The target is a bacterial carrier domain-containing protein, or possibly one domain of it.

Target sequence: MSLQEDIRSFIVDNFLFGDAGALNNDSSFVKEGIVDSTGILQLVAFIQDQYRVVVEDEELIPENLDSVSKVAAFVENKMKMAAFVGEEIEVAVGGADGAV

Starting minibinder sequence: PSLKRKIEILKEKLVKVKDLDGLADFIEAMERFRGDDSDERRILLKLAKRMRDEGEVEEEDFKFLVALLDGYIKLLEERLARMEAAGIEDN

Folding the sequences together gives this model.
Amino acid sequence: MSLQEDIRSFIVDNFLFGDAGALNNDSSFVKEGIVDSTGILQLVAFIQDQYRVVVEDEELIPENLDSVSKVAAFVENKMKMAAFVGEEIEVAVGGADGAV
Amino acid sequence: PSLKRKIEILKEKLVKVKDLDGLADFIEAMERFRGDDSDERRILLKLAKRMRDEGEVEEEDFKFLVALLDGYIKLLEERLARMEAAGIEDN
């Protein structure tokens, strides 16, 4: 299942009560009332846990988080950077911590 | 102060977050709220402090922060409602 489909399913299941009819991948979460502000915070927690990435405070901006496609692109980039840094079990000195 | 009272204070201050001075007042009120150890509180405080300290913030980014702060207050309201439904004393 694609990353975009995962994010879409999370939004549908948690904020649209299983009703996907209102959700376009490019629709603004805030402007269209699809996902309220609490939902955006829950989405951040979901993507951090599901994809093992860290969302920094400076990344909490609408360019990254205000639609399914924006979130998907953001998470995909974070995962690529995490894979590049080598988040393997050999990070005993904290190489994958917030200092990266 | 009780969770209910803390929520009232945060809501009053949020209405005034129209500029960086209002944001600074909100940050101070949020910092005094010690009853919440959530990730949401930590990351939003950090973001809010960054915007306050930078001094020049795009309007779209500022509006997004205000929306997230409103979301944080709503999460606190949900917590209060659950406490009241369970008969737990708000202190």
């Amino acid at each position: 299942m694609s990353l975009q489909e995962d994010i879409r399913s999370f939004i549908v299941d948690n904020f649209l009560f299983g009703d996907a009819g209102a959700l376009n991948n490019d629709s603004s979460f805030v402007k269209e009332g699809i996902v309220d502000s609490t939902g955006i915070l829950q989405l951040v927690a979901f993507i951090q846990d599901q994809y093992r990435v860290v969302v920094e405070d400076e990344e909490l901006i609408p360019e990254n988080l205000d639609s399914v496609s924006k979130v998907a692109a953001f998470v995909e980039n974070k995962m690529k950077m995490a894979a590049f840094v080598g988040e393997e079990i050999e990070v005993a000195v904290g190489g994958a911590d917030g200092a990266v | 102060p009780s969770l209910k009272r803390k929520i009232e204070i945060l809501k009053e201050k949020l209405v005034k977050v129209k500029d960086l001075d209002g944001l600074a007042d909100f940050i101070e009120a949020m910092e005094r709220f010690r009853g919440d150890d959530s990730d949401e509180r930590r990351i939003l405080l950090k973001l809010a402090k960054r915007m306050r300290d930078e001094g020049e913030v795009e309007e779209e980014d500022f509006k997004f922060l205000v929306a997230l702060l409103d979301g944080y207050i709503k999460l606190l309201e949900e917590r209060l409602a659950r406490m009241e439904a369970a008969g737990i004393e708000d202190n």

All the structures and binding outcomes described here come from computational prediction, and none has been measured.

The first variant makes the substitution K46E in helix 3 of the binder, and predicted binding is weaker than for the starting design. The lysine lies against the target's D57 and forms a salt bridge with it. With glutamate there, the binder has no reliable placement on the target. A likely reason is that the substitution puts one negative charge beside another, turning attraction into repulsion.

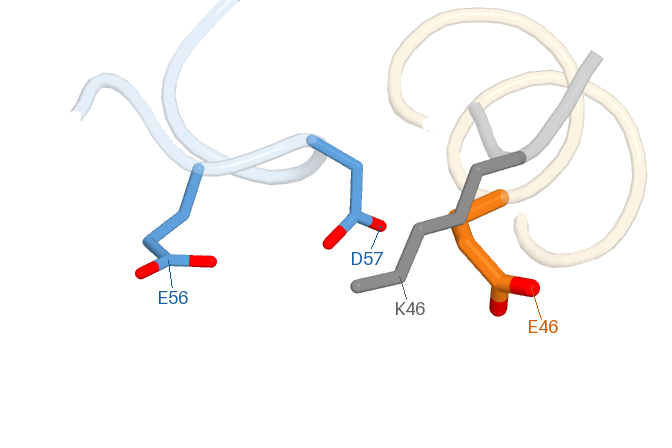
K46E is shown near the target's E56 and D57, with the old side chain in gray, the new one in orange and target residues in blue. Each close-up shows one of several predicted models, with close polar atoms joined by dashes; the description keeps to bonds found in a majority of the models.

L68M, in helix 4, is disfavored by the calculation. The leucine rests on a hydrophobic patch formed by the target's I40, L41 and L60, while the methionine variant yields only an uncertain complex. Methionine is also nonpolar, so its longer, more flexible shape may be the difficulty. The starting design remains the current lead.

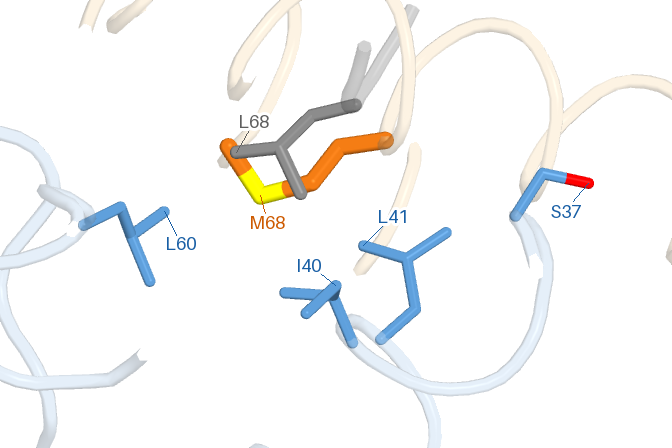
L68M is shown with the target's S37, I40, L41 and L60.

With L47A in helix 3, predicted binding is stronger. The leucine touches the target's D57 and L60, and the alanine keeps only the contact with D57. Losing a contact does not itself explain a gain, but a smaller side chain may let the helix settle more comfortably beside the charged aspartate. This variant becomes the current lead.

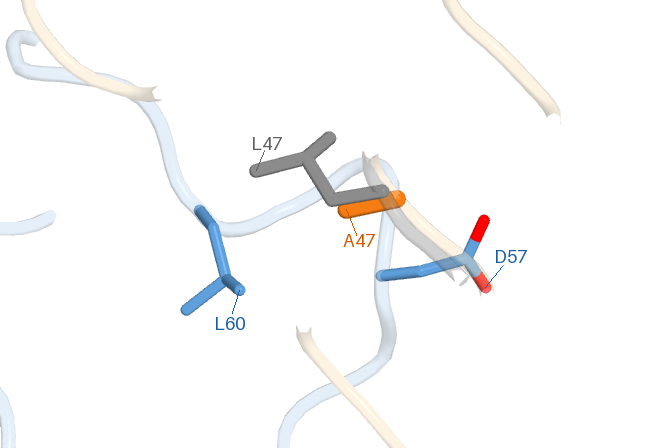
L47A appears beside the target's D57 and L60.

Adding L68A to that lead weakens predicted binding. Where leucine sits firmly against the target's I40, L41 and L60, alanine only grazes S37, I40 and L41. The binder's I43 also loses touch with target L60, although binder E60 gains a salt bridge to target K31. In this background, the new charge pair apparently cannot make up for thinner coverage of the hydrophobic patch.

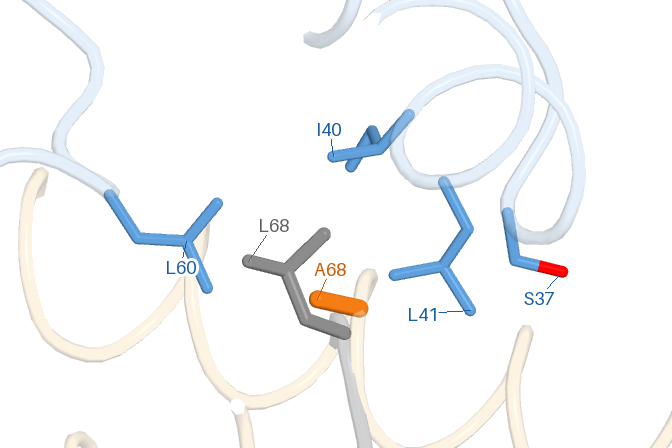
The target's S37, I40, L41 and L60 are drawn around L68A.

The calculation strongly disfavors L68P. The leucine's contacts with the hydrophobic patch give way to a complex too uncertain to interpret. Proline lacks the backbone NH needed for a helical hydrogen bond, so it probably distorts helix 4 as well as removing the leucine side chain. The current lead still carries only L47A.

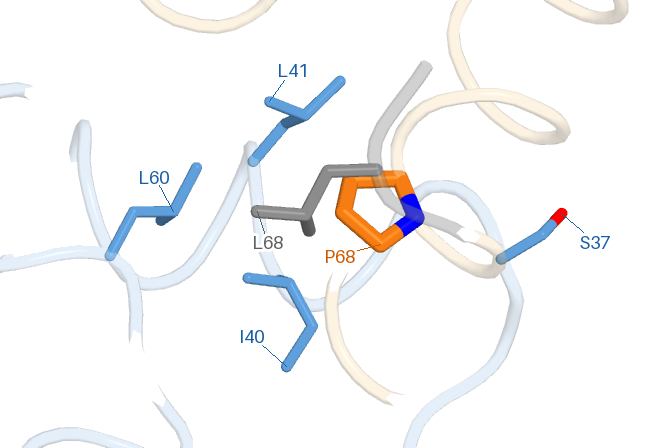
L68P is shown with target residues S37, I40, L41 and L60.

The next variant combines M30F, I43L, K63N and L68A, and predicted binding is much stronger. Binder positions 30, in helix 2, and 63, in helix 4, make no lasting contact with the target before or after. At position 43, isoleucine touches the target's V55, E56, D57 and L60, whereas leucine touches just E56 and D57. Alanine at 68 keeps the contact with target I40 and gives up L41 and L60.

These contacts do not account for the gain, and no single substitution can take the credit. Changed packing within the binder is one possibility. L68A, disfavored when added alone, is carried into the current lead with the other three, a reminder that a substitution has to be judged in the context of its neighbors.

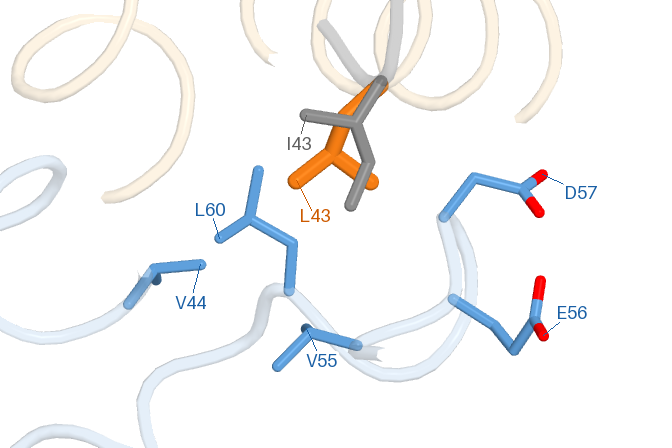
I43L is shown with the target's V44, V55, E56, D57 and L60.

Together, L44H, R50D, A68D and G71D make predicted binding much weaker. In the current lead, binder L44 touches target L41, binder R50 forms salt bridges with target D57 and E58, and binder A68 meets target I40. The binder's G71 skims the target's S37, T38 and L41. The variant has no dependable bound arrangement. Placing aspartate opposite acidic residues and pushing polar groups against a hydrophobic surface could both be costly, but their effects cannot be separated here.

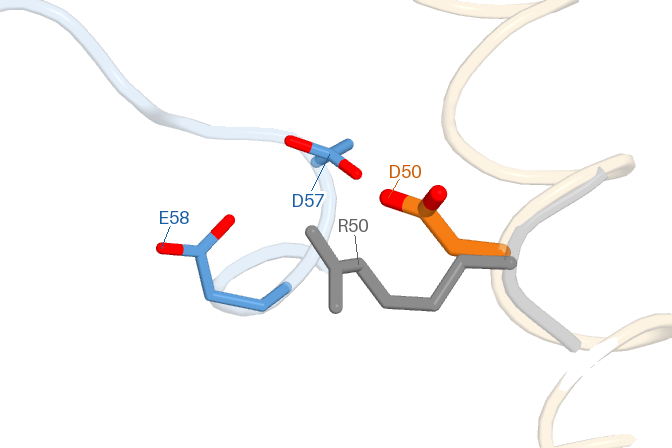
R50D is shown near the target's D57 and E58, with the variant laid onto the earlier design's pose.

R50Y leaves predicted binding about the same. Tyrosine still lies against the target's D57 and E58, though it cannot form arginine's salt bridges. Elsewhere, binder K46 loses its salt bridge to D57 and binder L43 loses contact with that residue, while binder A47 picks up target L60. The salt bridges therefore seem dispensable when other packing is available. The current lead keeps arginine.

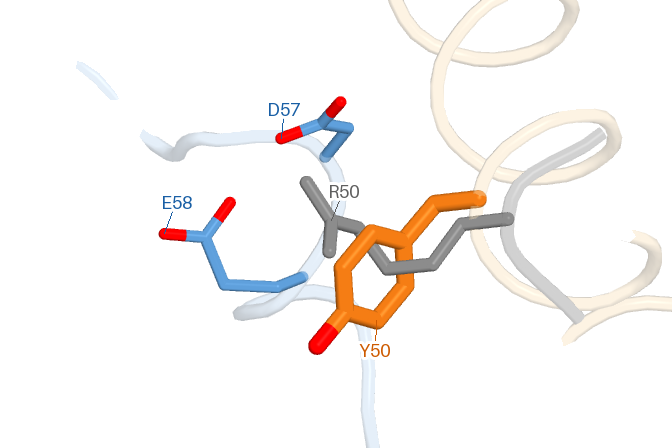
R50Y appears alongside the target's D57 and E58.

The calculation neither favors nor disfavors L43F. Leucine contacts the target's E56 and D57, and the larger phenylalanine reaches V55 and L60 as well. There appears to be room for a ring at this part of helix 3, but the wider contact brings no clear benefit, and leucine stays.

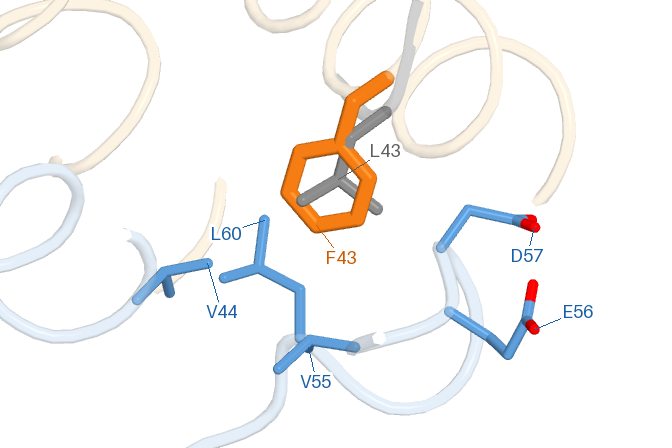
L43F is drawn with target residues V44, V55, E56, D57 and L60.

With F64V in helix 4, predicted binding is far weaker. The phenylalanine nestles among the target's V30, I40, L60, I61, P62 and L65, and the valine variant cannot be placed with confidence. Valine is hydrophobic too, but it is probably too short to span this pocket, and its branching next to the backbone suits a helix less well.

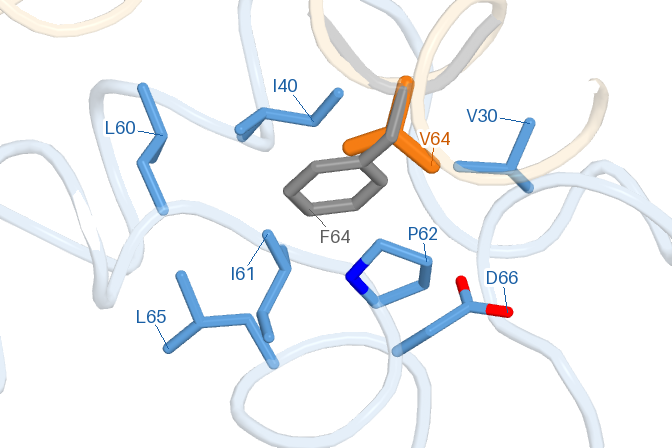
F64V is laid onto the earlier design's pose, with the target's V30, I40, L60, I61, P62, L65 and D66.

G71H is strongly disfavored by the calculation. Glycine only brushes the target's S37, T38 and L41. Histidine presses against S37, T38, G39 and L41, hydrogen bonds to the target backbone at T38, I40 and L41, and makes a backbone-to-backbone hydrogen bond with S37. Meanwhile, the binder's K74 and L75 both lose contact with target T38. A plausible reading is that a bulky side chain props this end of helix 4 away from the target, at a cost the new bonds do not repay.

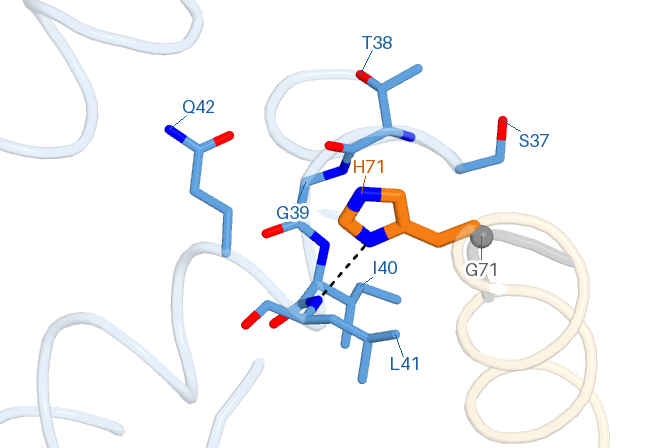
G71H is shown against the target's S37, T38, G39, I40, L41 and Q42.

A67F, one helical turn away, is favored by the calculation. Alanine scarcely reaches the target's S37 and I40, whereas phenylalanine makes full contact with both and extends to V30 and D36. Target V30 and I40 also touch the binder's F64, so the new ring probably enlarges an existing hydrophobic cluster. The substitution joins the current lead.

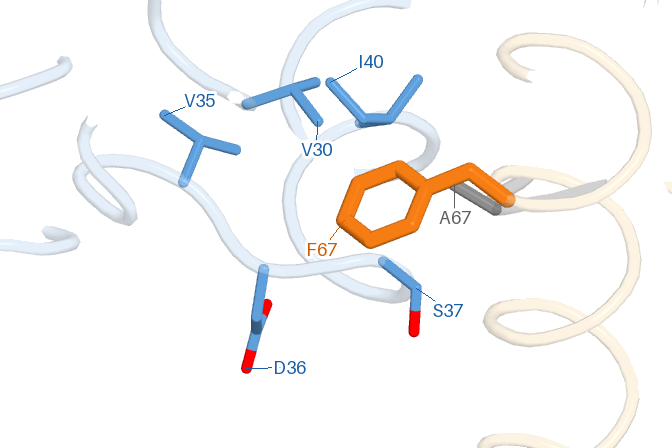
A67F is shown with the target's V30, V35, D36, S37 and I40.

Predicted binding is essentially unchanged by A85E. This position lies toward the far end of helix 4, where neither alanine nor glutamate keeps up any contact with the target. The added charge presumably has little to act on, and it is not carried forward.

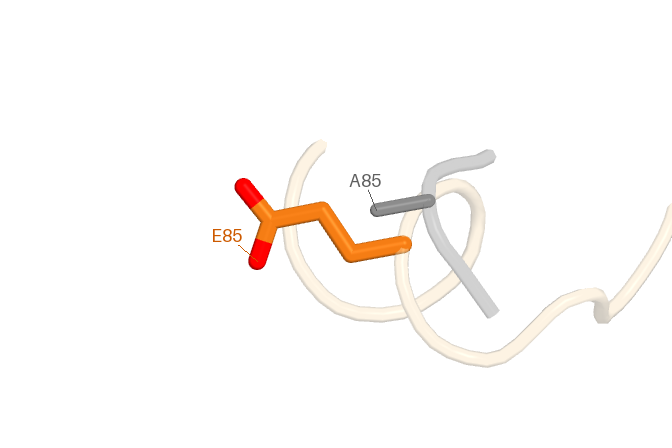
A85E is shown with no target residue close enough to be drawn.

D70T makes little difference to predicted binding. The aspartate touches the target's S37 and hydrogen bonds to it, while threonine keeps the contact without the bond. That hydrogen bond may be worth little because water can satisfy the same groups. Aspartate remains in the current lead.

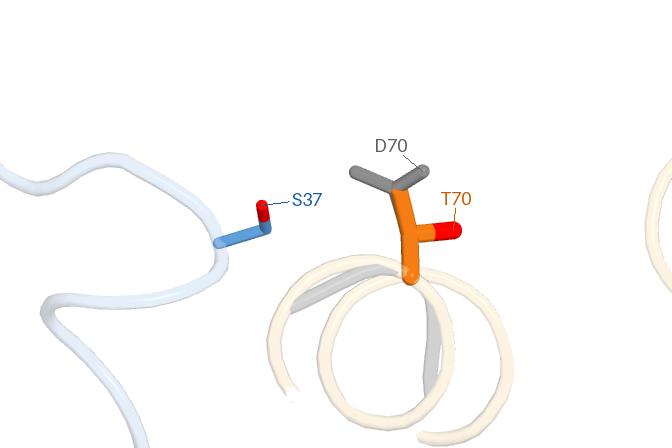
D70T appears next to the target's S37.

For L44W in helix 3, the calculation shows no real preference. Leucine touches the target's L41, and tryptophan spreads over I40, L41 and L60. Binder L43 also gains contact with target L60, as does binder Y72 with target L41. The patch evidently has room for a large ring, but the contacts do not explain why the extra coverage earns nothing. Leucine is retained.

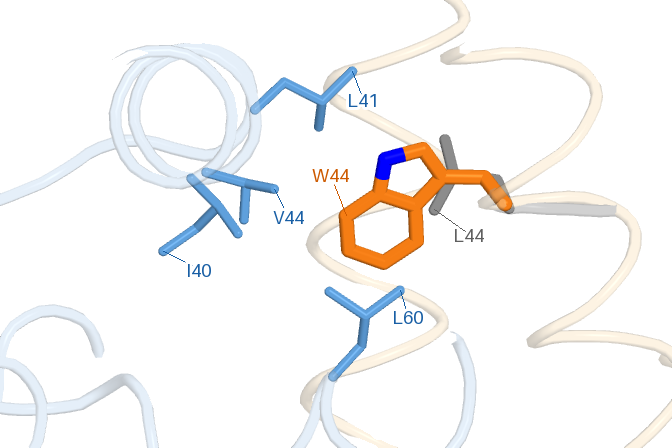
L44W is drawn with the target's I40, L41, V44 and L60.

With F64Y, predicted binding holds about level. Tyrosine meets the same target residues as phenylalanine: V30, I40, L60, I61, P62 and L65. This suggests that the aromatic ring does the work and that the added hydroxyl is simply tolerated. The current lead keeps phenylalanine.

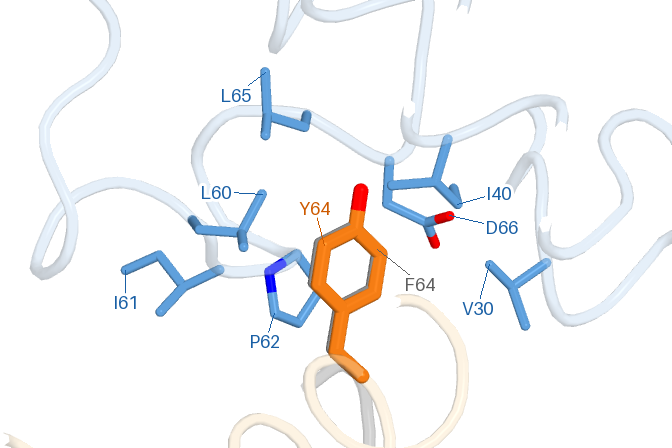
F64Y is shown among the target's V30, I40, L60, I61, P62 and L65.

F64R makes predicted binding much weaker. In place of the ring's close fit to the target's nonpolar pocket, the calculation finds no trustworthy binding geometry. Arginine has plenty of length, but burying its charge among hydrophobic side chains is likely to be expensive, so size alone does not seem to satisfy this site.

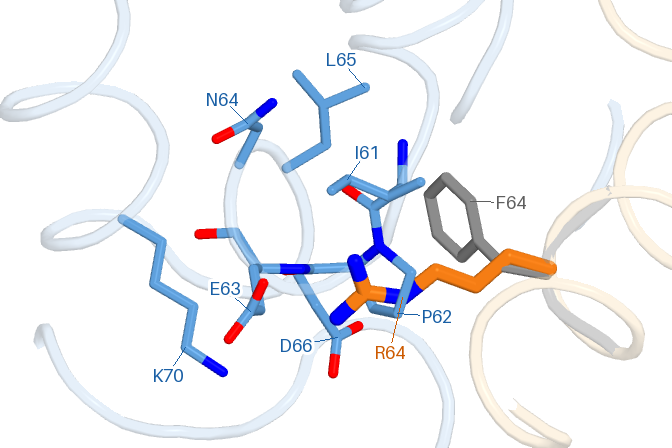
F64R is laid onto the earlier design's pose, with the target's I61, P62, E63, N64, L65, D66 and K70.

F64V, this time in a lead that contains F67, is disfavored by the calculation. Of the target residues lining the pocket, valine reaches only P62. Binder R50 loses its packing against target D57 and its salt bridge to E58, and binder L75 loses target L41, while binder K74 gains a hydrogen bond to target S37. The setback is smaller than for the earlier F64V, perhaps because the ring at 67 helps hold the binder in place when the pocket is underfilled.

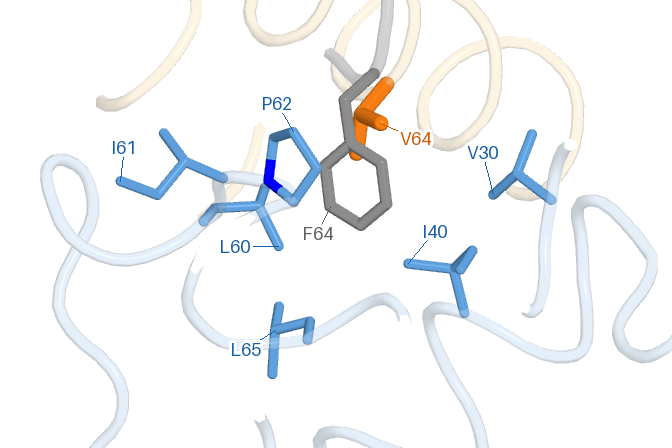
F64V is shown with the target's V30, I40, L60, I61, P62 and L65.

E60D in helix 4 gives about the same predicted binding as the current lead. Glutamate makes only glancing contact with the target's K31 and P62, whereas the shorter aspartate forms a salt bridge with K31. Such a pair may add little if it stays exposed to water, and the substitution is not kept.

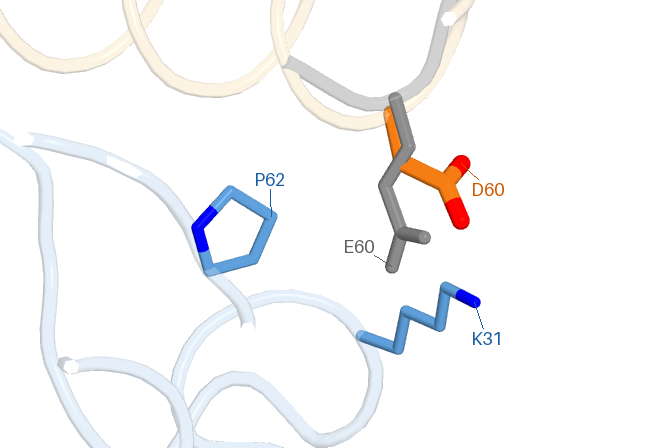
E60D is drawn beside the target's K31 and P62.

The best design overall carries M30F, I43L, L47A, K63N, A67F and L68A. Its predicted binding is much stronger than that of the starting design, and its interface is modeled with confidence.

Final sequence: PSLKRKIEILKEKLVKVKDLDGLADFIEAFERFRGDDSDERRLLLKAAKRMRDEGEVEEEDFNFLVFALDGYIKLLEERLARMEAAGIEDN

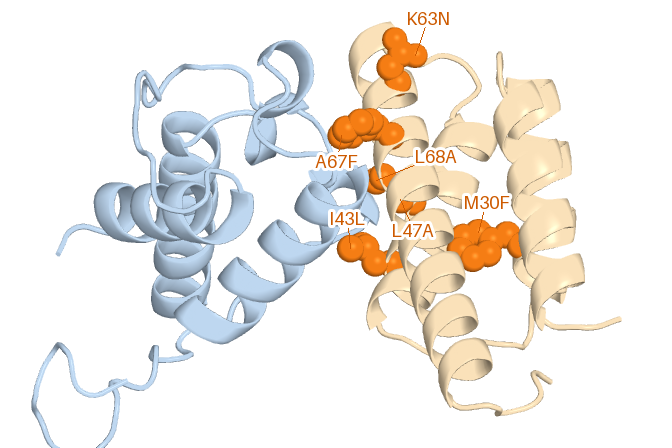
The whole final complex is shown with the target in pale blue, the binder in pale orange and the side chains that differ from the start as orange spheres.

For this target, the predictions favor a binder that presents aromatic rings from helix 4 to the hydrophobic surface around the target's V30, I40, L60, I61, P62 and L65. Binder position 64 takes phenylalanine or tyrosine about equally well, while valine and arginine are disfavored. Phenylalanine at 67 is preferred to alanine and extends the contact toward the target's D36 and S37.

Farther along that helix, the predictions favor a close approach. Glycine at binder position 71 lies against target S37, with binder K74 and L75 resting on target T38, and histidine at 71 is strongly disfavored. Position 68 depends on context: alanine loses to leucine as a single substitution, yet belongs to the best design. Methionine and especially proline fare poorly there, as does a combination that includes aspartates at 68 and 71.

On helix 3, the predictions favor alanine over leucine at 47 and accept either leucine or a larger aromatic residue at 43 and 44. Binder K46 and R50 face the acidic patch at the target's D57 and E58. Tyrosine can stand in at 50, so keeping negative charge away from this patch appears to matter more than preserving each salt bridge.